# A nanobody against a DUF3892 domain, substitution by substitution

Our target is a DUF3892 domain-containing protein from a Betaproteobacteria bacterium, and our binder is a nanobody of 119 residues.

The target sequence: MRISCVNTQWVGGIEEISGVGGTERDGSPWTSPVGAVIAAIQDGRPYFVLTPVQALLVSVYVDAAGRKRLKAGFDEDDARLLRLARCA

The starting nanobody: QVQLQESGGGLVQSGGSLRLSCAASRNISSFEAMGWYRQAPGNQRELVASISKGGTTDYVDSVKGRFTISRDIAENTVYLQMNSLNPEDTAVYYCKGVLRIRRVDYFYWGKGTQVTVSS

Folding the sequences together gives this model.
Amino acid sequence: MRISCVNTQWVGGIEEISGVGGTERDGSPWTSPVGAVIAAIQDGRPYFVLTPVQALLVSVYVDAAGRKRLKAGFDEDDARLLRLARCA
Amino acid sequence: QVQLQESGGGLVQSGGSLRLSCAASRNISSFEAMGWYRQAPGNQRELVASISKGGTTDYVDSVKGRFTISRDIAENTVYLQMNSLNPEDTAVYYCKGVLRIRRVDYFYWGKGTQVTVSS
Repeated sequence: MRISCVNTQWVGGIEEISGVGGTERDGSPWTSPVGAVIAAIQDGRPYFVLTPVQALLVSVYVDAAGRKRLKAGFDEDDARLLRLARCA
Repeated sequence: QVQLQESGGGLVQSGGSLRLSCAASRNISSFEAMGWYRQAPGNQRELVASISKGGTTDYVDSVKGRFTISRDIAENTVYLQMNSLNPEDTAVYYCKGVLRIRRVDYFYWGKGTQVTVSS
């Protein structure tokens, strides 16, 4: 599934991804909580983002606090995903 | 228990060469990716070069044609050959490994090795 937007929330002064979203082939918007996407990726369902030059698979990583989070490609954190548009 | 240990840093004159090594405590063919990062004082850490499990390499533009990432699976070691060094390459160089377990990425970092390029 293509991710083209994110939802965020502020936790202790840090902006964190709380959900992701995009548009279906029929133009219908979709959103999903970040926890559901993490579980789906671990279950083998592919998610990706588009850059100007390529598609990057979205993957799950464990941050320094031991929490599962999303990232694009081989990025070390979610900074690239945080640059996406916010979901409407 | 994943450990990464860098070696090969040091002082070198401009135009010189160094070869960095990153020895891993487990079979490097199991890593989803390995790579080299660097951090100069006052700067953010930046990717220098990476090599994926399938052997695909990537480089930051400033080192293309000068640096080569490679690996020796038998020695469990990843290398960074650095040629035509200039003072802007001065930094602490870190090895990173990405291990994927049940579709979750875990990051492992070495302690870093100092590279100083003079004059």

The site on the target takes in a helix bearing Gln42, a strand from Ser59 to Val62, a second strand bearing Lys71, and an acidic loop that begins at Phe74. We number each chain sequentially, without an antibody numbering scheme. Every structure and every effect on binding here is computed rather than measured.

At the start, the nanobody engages this site mainly through CDR3, with Ala33 in CDR1 also resting on the target's Phe74. In each round, a script makes substitutions in the best nanobody so far, which we call the parent sequence.

## Round 1: Lys96 to Arg and Val104 to Tyr

When Lys96 to Arg and Val104 to Tyr are introduced in CDR3, the predicted complex with the target is weaker. In the parent, Lys96 only grazes the target's Glu76, while Val104 nestles against its Gln42, Val60 and Tyr61. The variant has no reliable pose, so we cannot read its new contacts. Tyrosine may be too bulky here, but we cannot separate the two changes. We keep the parent.

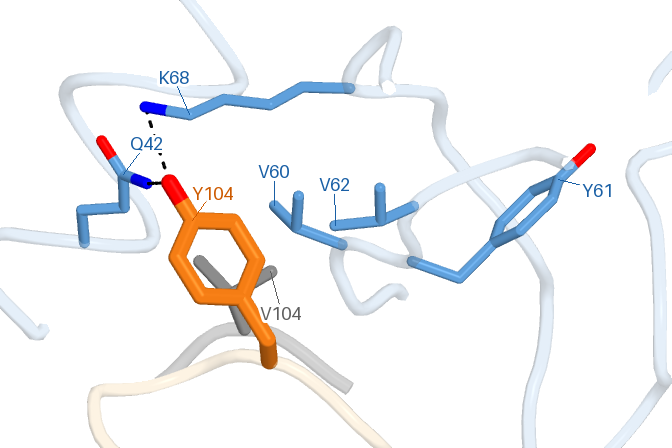
Val104 to Tyr near the target's Gln42, Val60 and Tyr61, with the old side chain in gray, the new one in orange and target residues in blue. These views use one predicted model apiece and draw its polar contacts as dashes; the description keeps to bonds found in a majority of the models.

## Round 2: Arg103 to Pro

Variant Arg103 to Pro behaves in the model as a compromised binder, and we set it aside. The arginine, in CDR3, hydrogen bonds to the backbone of the target's Gln42 and lies against Gln42 and Gly44. With proline, no dependable pose emerges. Proline cannot donate a hydrogen bond and also restricts the backbone, so either property could be responsible.

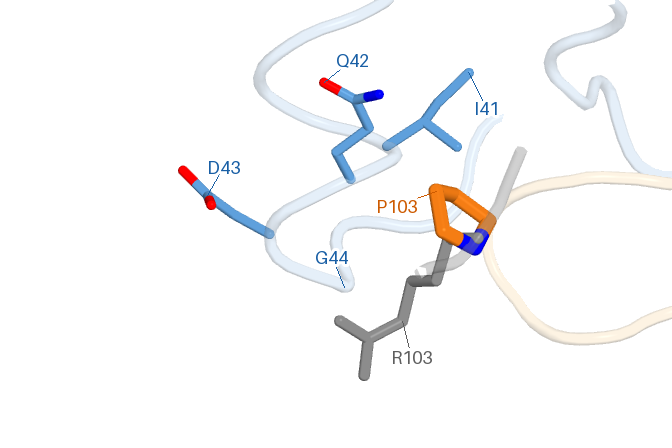
Arg103 to Pro beside the target's Gln42 and Gly44.

## Round 3: Asp58 to Glu and Phe107 to Asn

The variant with Asp58 to Glu and Phe107 to Asn is predicted to keep the parent's affinity. Position 58, in CDR2, makes no stable contact either way. In CDR3, Phe107 lies against the target's Tyr61, Lys71 and Glu76, whereas asparagine hydrogen bonds to the Glu76 backbone.

Elsewhere, the binder's Lys96 gains a hydrogen bond to the target's Phe74 backbone, its Trp109 meets Glu76, and its Arg100 no longer sits near the like charge of Lys71. These gains may offset the lost ring. The parent stays.

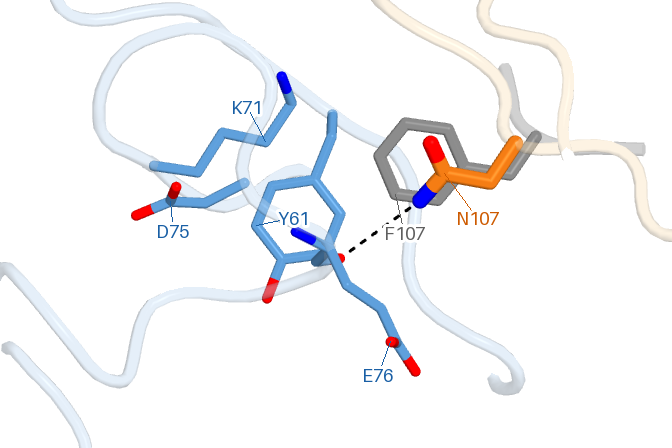
Phe107 to Asn near the target's Tyr61, Lys71 and Glu76.

## Round 4: Asp58 to Glu

The binder with Asp58 to Glu alone should bind about as avidly as the parent, according to the prediction. The side chain grows, keeps its charge and still has no steady partner. The binder's Arg103 loses its hydrogen bond to the target's Gln42 without evident cost, which suggests that this bond alone does not explain round 2. We retain the parent.

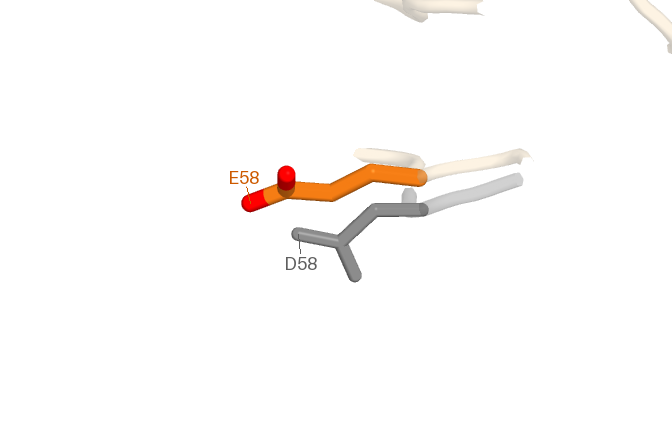
Asp58 to Glu, with no target residue close enough to draw.

## Round 5: Phe107 to Asn

When Phe107 to Asn is introduced alone, the modelled complex is essentially no different. Where the ring packed, asparagine only brushes the target's Tyr61 and Glu76. Again the binder's Trp109 reaches Glu76, and its Arg100 is relieved of the nearby Lys71 charge. The ring appears dispensable, but we do not carry the change forward.

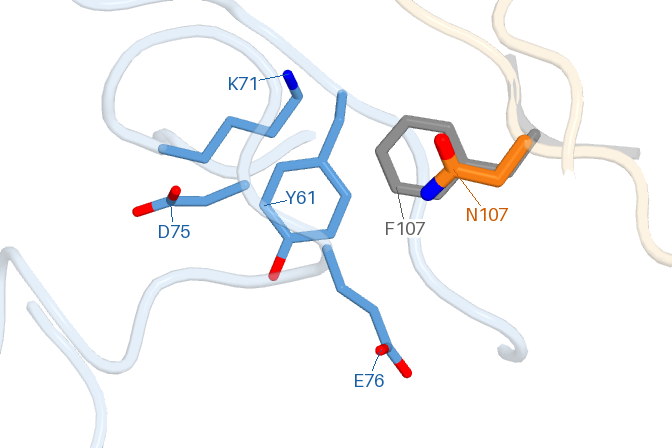
Phe107 to Asn beside the target's Tyr61 and Glu76.

## Round 6: Thr56 to Ile

Variant Thr56 to Ile behaves in the model as an improved binder. This CDR2 position trades a hydroxyl for a larger, hydrophobic side chain, yet neither residue holds a steady contact with the target. The contacts therefore do not explain the gain, and an effect on the loop's shape is only a possibility. Ile56 becomes part of the parent sequence.

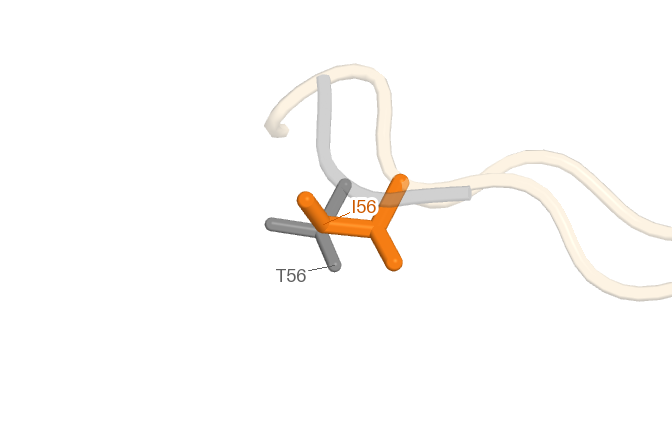
Thr56 to Ile, with no target residue within drawing range.

## Round 7: Arg102 to Tyr

The Arg102 to Tyr variant is predicted to lose affinity for the target. Arg102, in CDR3, makes only glancing contact with the target's Gln42, and the tyrosine variant cannot be placed with confidence. So light a contact hardly explains the loss. Perhaps the arginine's charge or flexibility helps the loop to settle. We keep it.

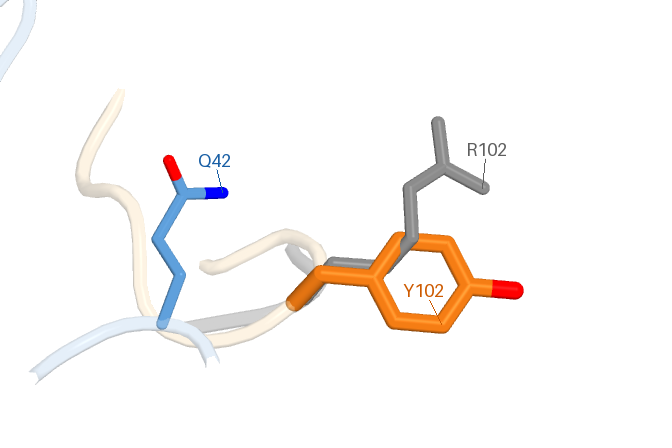
Arg102 to Tyr near the target's Gln42.

## Round 8: Tyr106 to Asn

The binder with Tyr106 to Asn is expected to bind far less avidly than the parent. The tyrosine, in CDR3, rests against Val62 on the target's strand, and the variant finds no convincing pose. We can infer that a small polar amide is a poor substitute for a broad ring covering a hydrophobic side chain. Tyr106 stays.

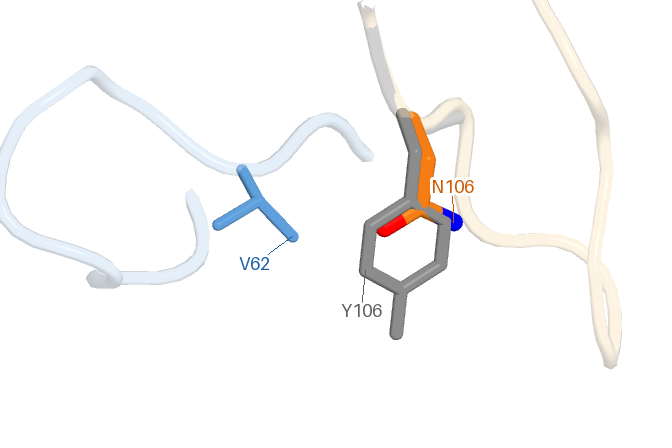
Tyr106 to Asn beside the target's Val62.

## Round 9: Asp58 to Glu and Arg102 to Tyr

When Asp58 to Glu and Arg102 to Tyr are introduced together, the predicted complex is weaker. In the parent, Asp58 has no steady partner and Arg102 just brushes the target's Gln42, while the variant's pose is uncertain. Tyr102 alone gave a similar loss, so it is the likely cause, and Glu58 does not rescue it. We keep neither.

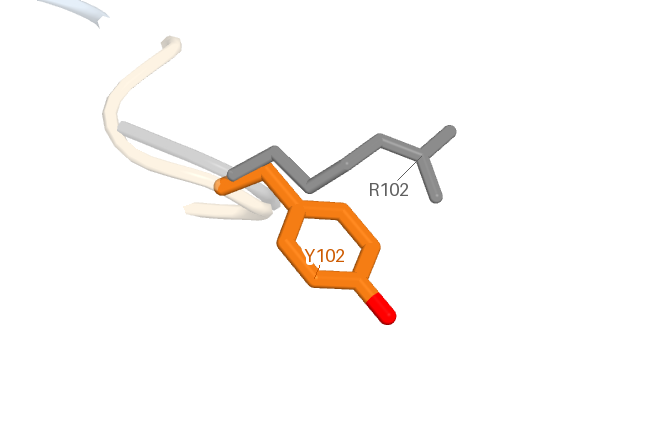
Arg102 to Tyr, with no target residue near enough to be shown.

## Round 10: Val104 to Phe

Variant Val104 to Phe behaves in the model as a severely compromised binder, and we discard it. Valine fits against the target's Gln42, Val60 and Tyr61, while phenylalanine yields no trustworthy pose. This time the position is tested alone. Together with round 1, it suggests a snug space that accepts a compact hydrophobic group but has no room for a ring.

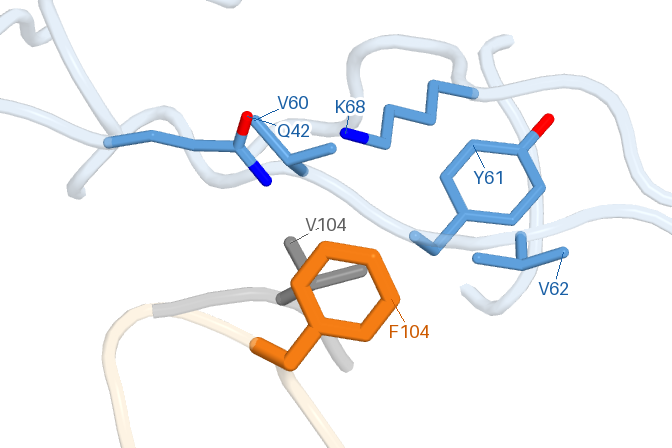
Val104 to Phe among the target's Gln42, Val60 and Tyr61.

## Round 11: Asp58 to Glu and Asp105 to Thr

The variant with Asp58 to Glu and Asp105 to Thr is predicted to keep the parent's affinity. Position 58 still has no stable contact. In CDR3, Asp105 pairs its backbone with the target's Val60 and Val62, packs against Tyr61 and Lys71, and forms a salt bridge with Lys71. Threonine preserves all of this except the salt bridge.

The binder's framework Tyr37 also loses the hydrogen bond and packing it makes with the target's Glu76 in this parent, while Arg100 escapes the repulsion of Lys71. Backbone pairing, which suits threonine well, probably matters more here than charge. The parent is unchanged.

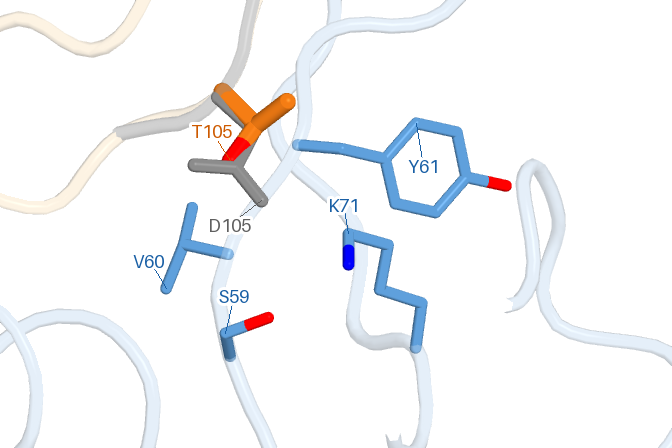
Asp105 to Thr beside the target's Val60, Tyr61 and Lys71.

## Round 12: Asp58 to Ser

The binder with Asp58 to Ser is expected to bind about as avidly as the parent. Neither side chain engages the target steadily. Since lengthening the acid and removing its charge both make little difference, the position seems tolerant. Asp58 remains.

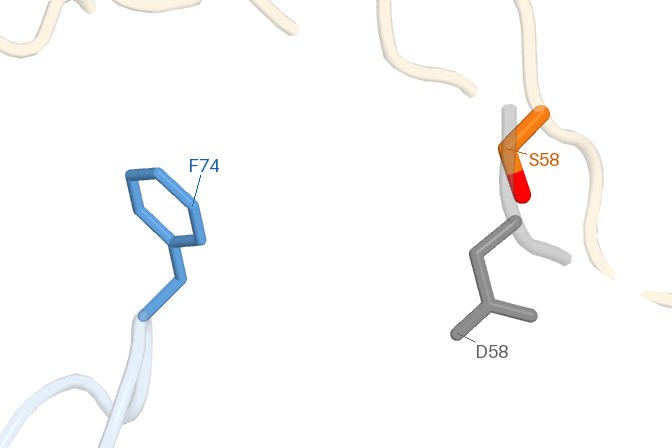
Asp58 to Ser near the target's Phe74.

## Round 13: Arg103 to Leu and Tyr106 to Phe

When Arg103 to Leu and Tyr106 to Phe are introduced, the predicted complex is much weaker. In the parent, Arg103 contacts the target's Gln42 and Gly44, and Tyr106 covers Val62. The variant has no reliable pose. Leucine lacks arginine's reach and polar tip, and phenylalanine lacks tyrosine's hydroxyl. Neither is tested alone, so we cannot apportion the loss, and we drop both.

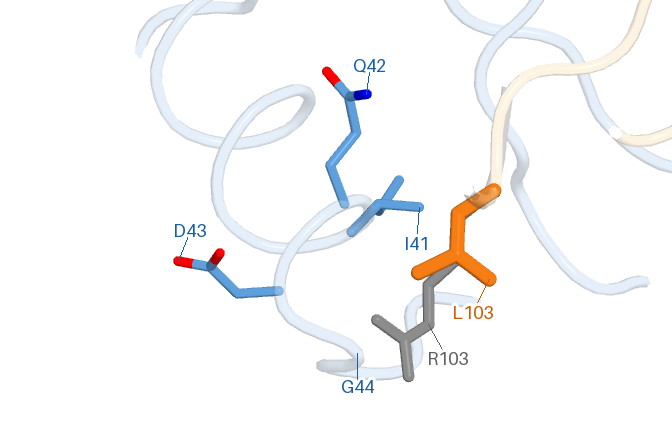
Arg103 to Leu beside the target's Gln42 and Gly44.

## Round 14: Gly54 to Ser

Variant Gly54 to Ser behaves in the model as a binder equivalent to the parent. This CDR2 position has no lasting contact with the target before or after. The loop apparently accepts a small side chain without benefiting from it, and we stay with glycine.

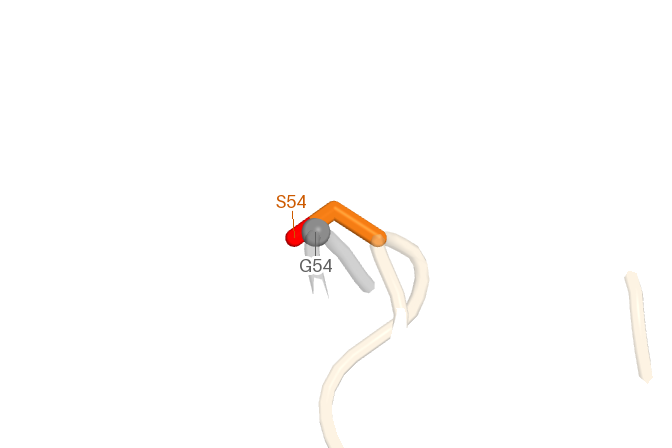
Gly54 to Ser, with no target residue close enough to appear.

## Round 15: Arg103 to Pro and Phe107 to Tyr

The variant with Arg103 to Pro and Phe107 to Tyr is predicted to lose much of its affinity. Arg103 lay against the target's Gln42 and Gly44, and Phe107 against Tyr61, Lys71 and Glu76, but now no pose is credible. Proline was already unfavorable in round 2, making it the natural suspect, although the tyrosine may contribute. The parent stands.

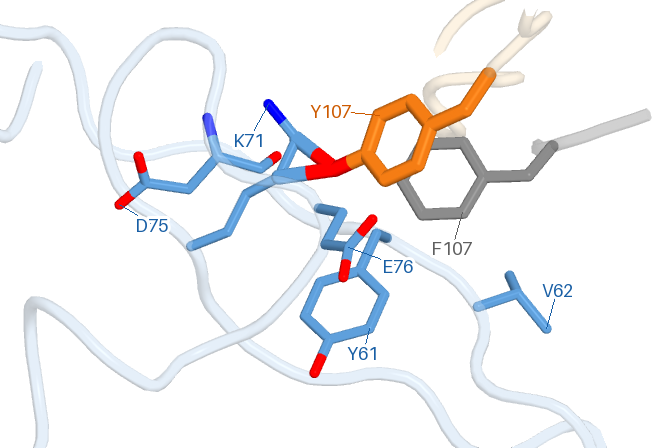
Phe107 to Tyr near the target's Tyr61, Lys71 and Glu76.

## Round 16: Phe107 to Leu

The binder with Phe107 to Leu should, by prediction, bind about as avidly as the parent. Leucine keeps the packing against the target's Tyr61 but gives up Lys71 and Glu76. The binder's Tyr37 leaves Glu76 to hydrogen bond with the Asp75 backbone, its Leu47 meets Asp75, and its Asp105 gains a hydrogen bond to Ser59. Its Arg100 is again clear of Lys71. The exchanges seem to balance, and we keep the parent.

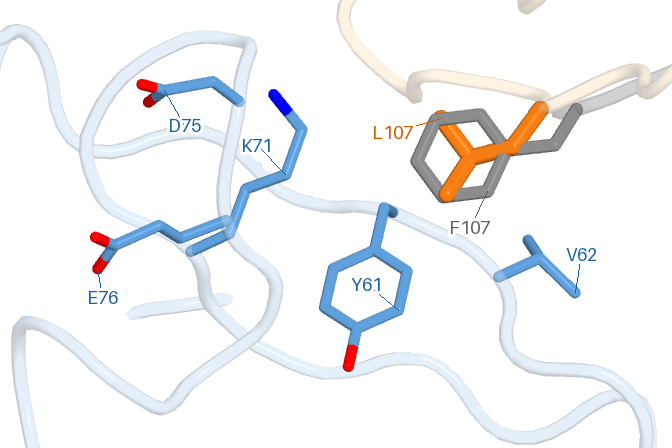
Phe107 to Leu near the target's Tyr61, Lys71 and Glu76.

## Round 17: Ala33 to Gly and Phe107 to Asn

When Ala33 to Gly and Phe107 to Asn are introduced, the predicted complex is much tighter. In this parent, Ala33 in CDR1 has no steady contact, and glycine just grazes the target's Phe74. Asn107 gives up the ring's packing against Tyr61, Lys71 and Glu76 and hydrogen bonds to the target's Asp77.

The binder's Tyr37 moves from Glu76 to the Asp75 backbone, its Leu47 packs against Asp75 and Glu76, and its Arg100 is free of the Lys71 repulsion. Perhaps the smaller residues let the acidic loop settle against the nanobody. Asn107 alone was neutral on the earlier parent, and Gly33 is never tested alone, so the credit goes to the pair. We keep both.

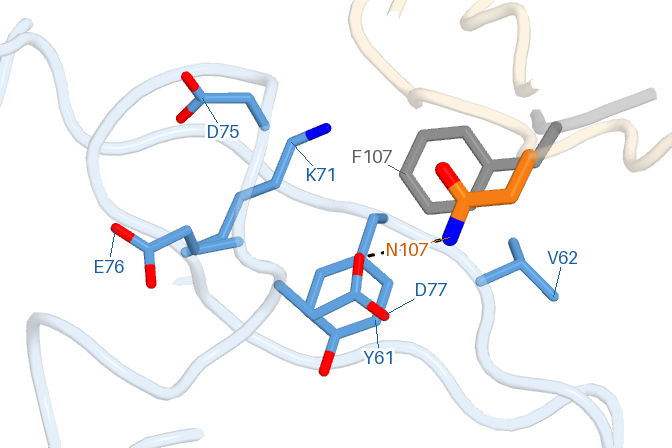
Phe107 to Asn near the target's Tyr61, Lys71, Glu76 and Asp77.

## What this target wants

The best design carries Ala33 to Gly, Thr56 to Ile and Phe107 to Asn. It is predicted to bind far better than the start, with a confidently modelled interface.

Its sequence: QVQLQESGGGLVQSGGSLRLSCAASRNISSFEGMGWYRQAPGNQRELVASISKGGITDYVDSVKGRFTISRDIAENTVYLQMNSLNPEDTAVYYCKGVLRIRRVDYNYWGKGTQVTVSS

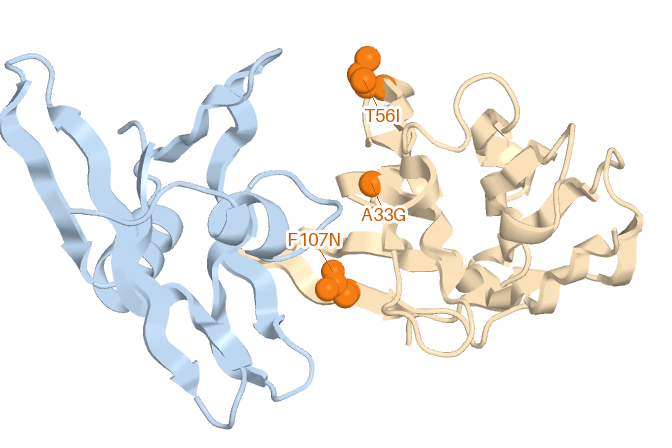
The whole final complex, with the target in pale blue, the binder in pale orange and side chains that differ from the start as orange spheres.

Along the target's helix and strand, the predictions favor preserving CDR3. That means arginine at 103 against Gln42 and Gly44, a compact valine at 104 against Gln42 and Val60, and tyrosine at 106 over Val62. Position 105 supplies backbone pairing, with aspartate or threonine.

At the target's acidic loop, they favor complementary polar groups. In the final model, the binder's Asn107 hydrogen bonds to Asp77, and its Lys96 forms a salt bridge there. Its Tyr37 and Ser50 hydrogen bond to Asp75, Leu47 packs against Asp75 and Glu76, and Ser50 and Ser52 meet Phe74. Gly33 is favored together with Asn107, and Ile56 for reasons the contacts leave open. The binder's Asp58 ends up near the like charge of Asp75, a possible liability untested in this final setting.

The predictions disfavor tyrosine at 102, proline at 103, aromatic rings at 104, asparagine at 106, and the pairing of Leu103 with Phe106.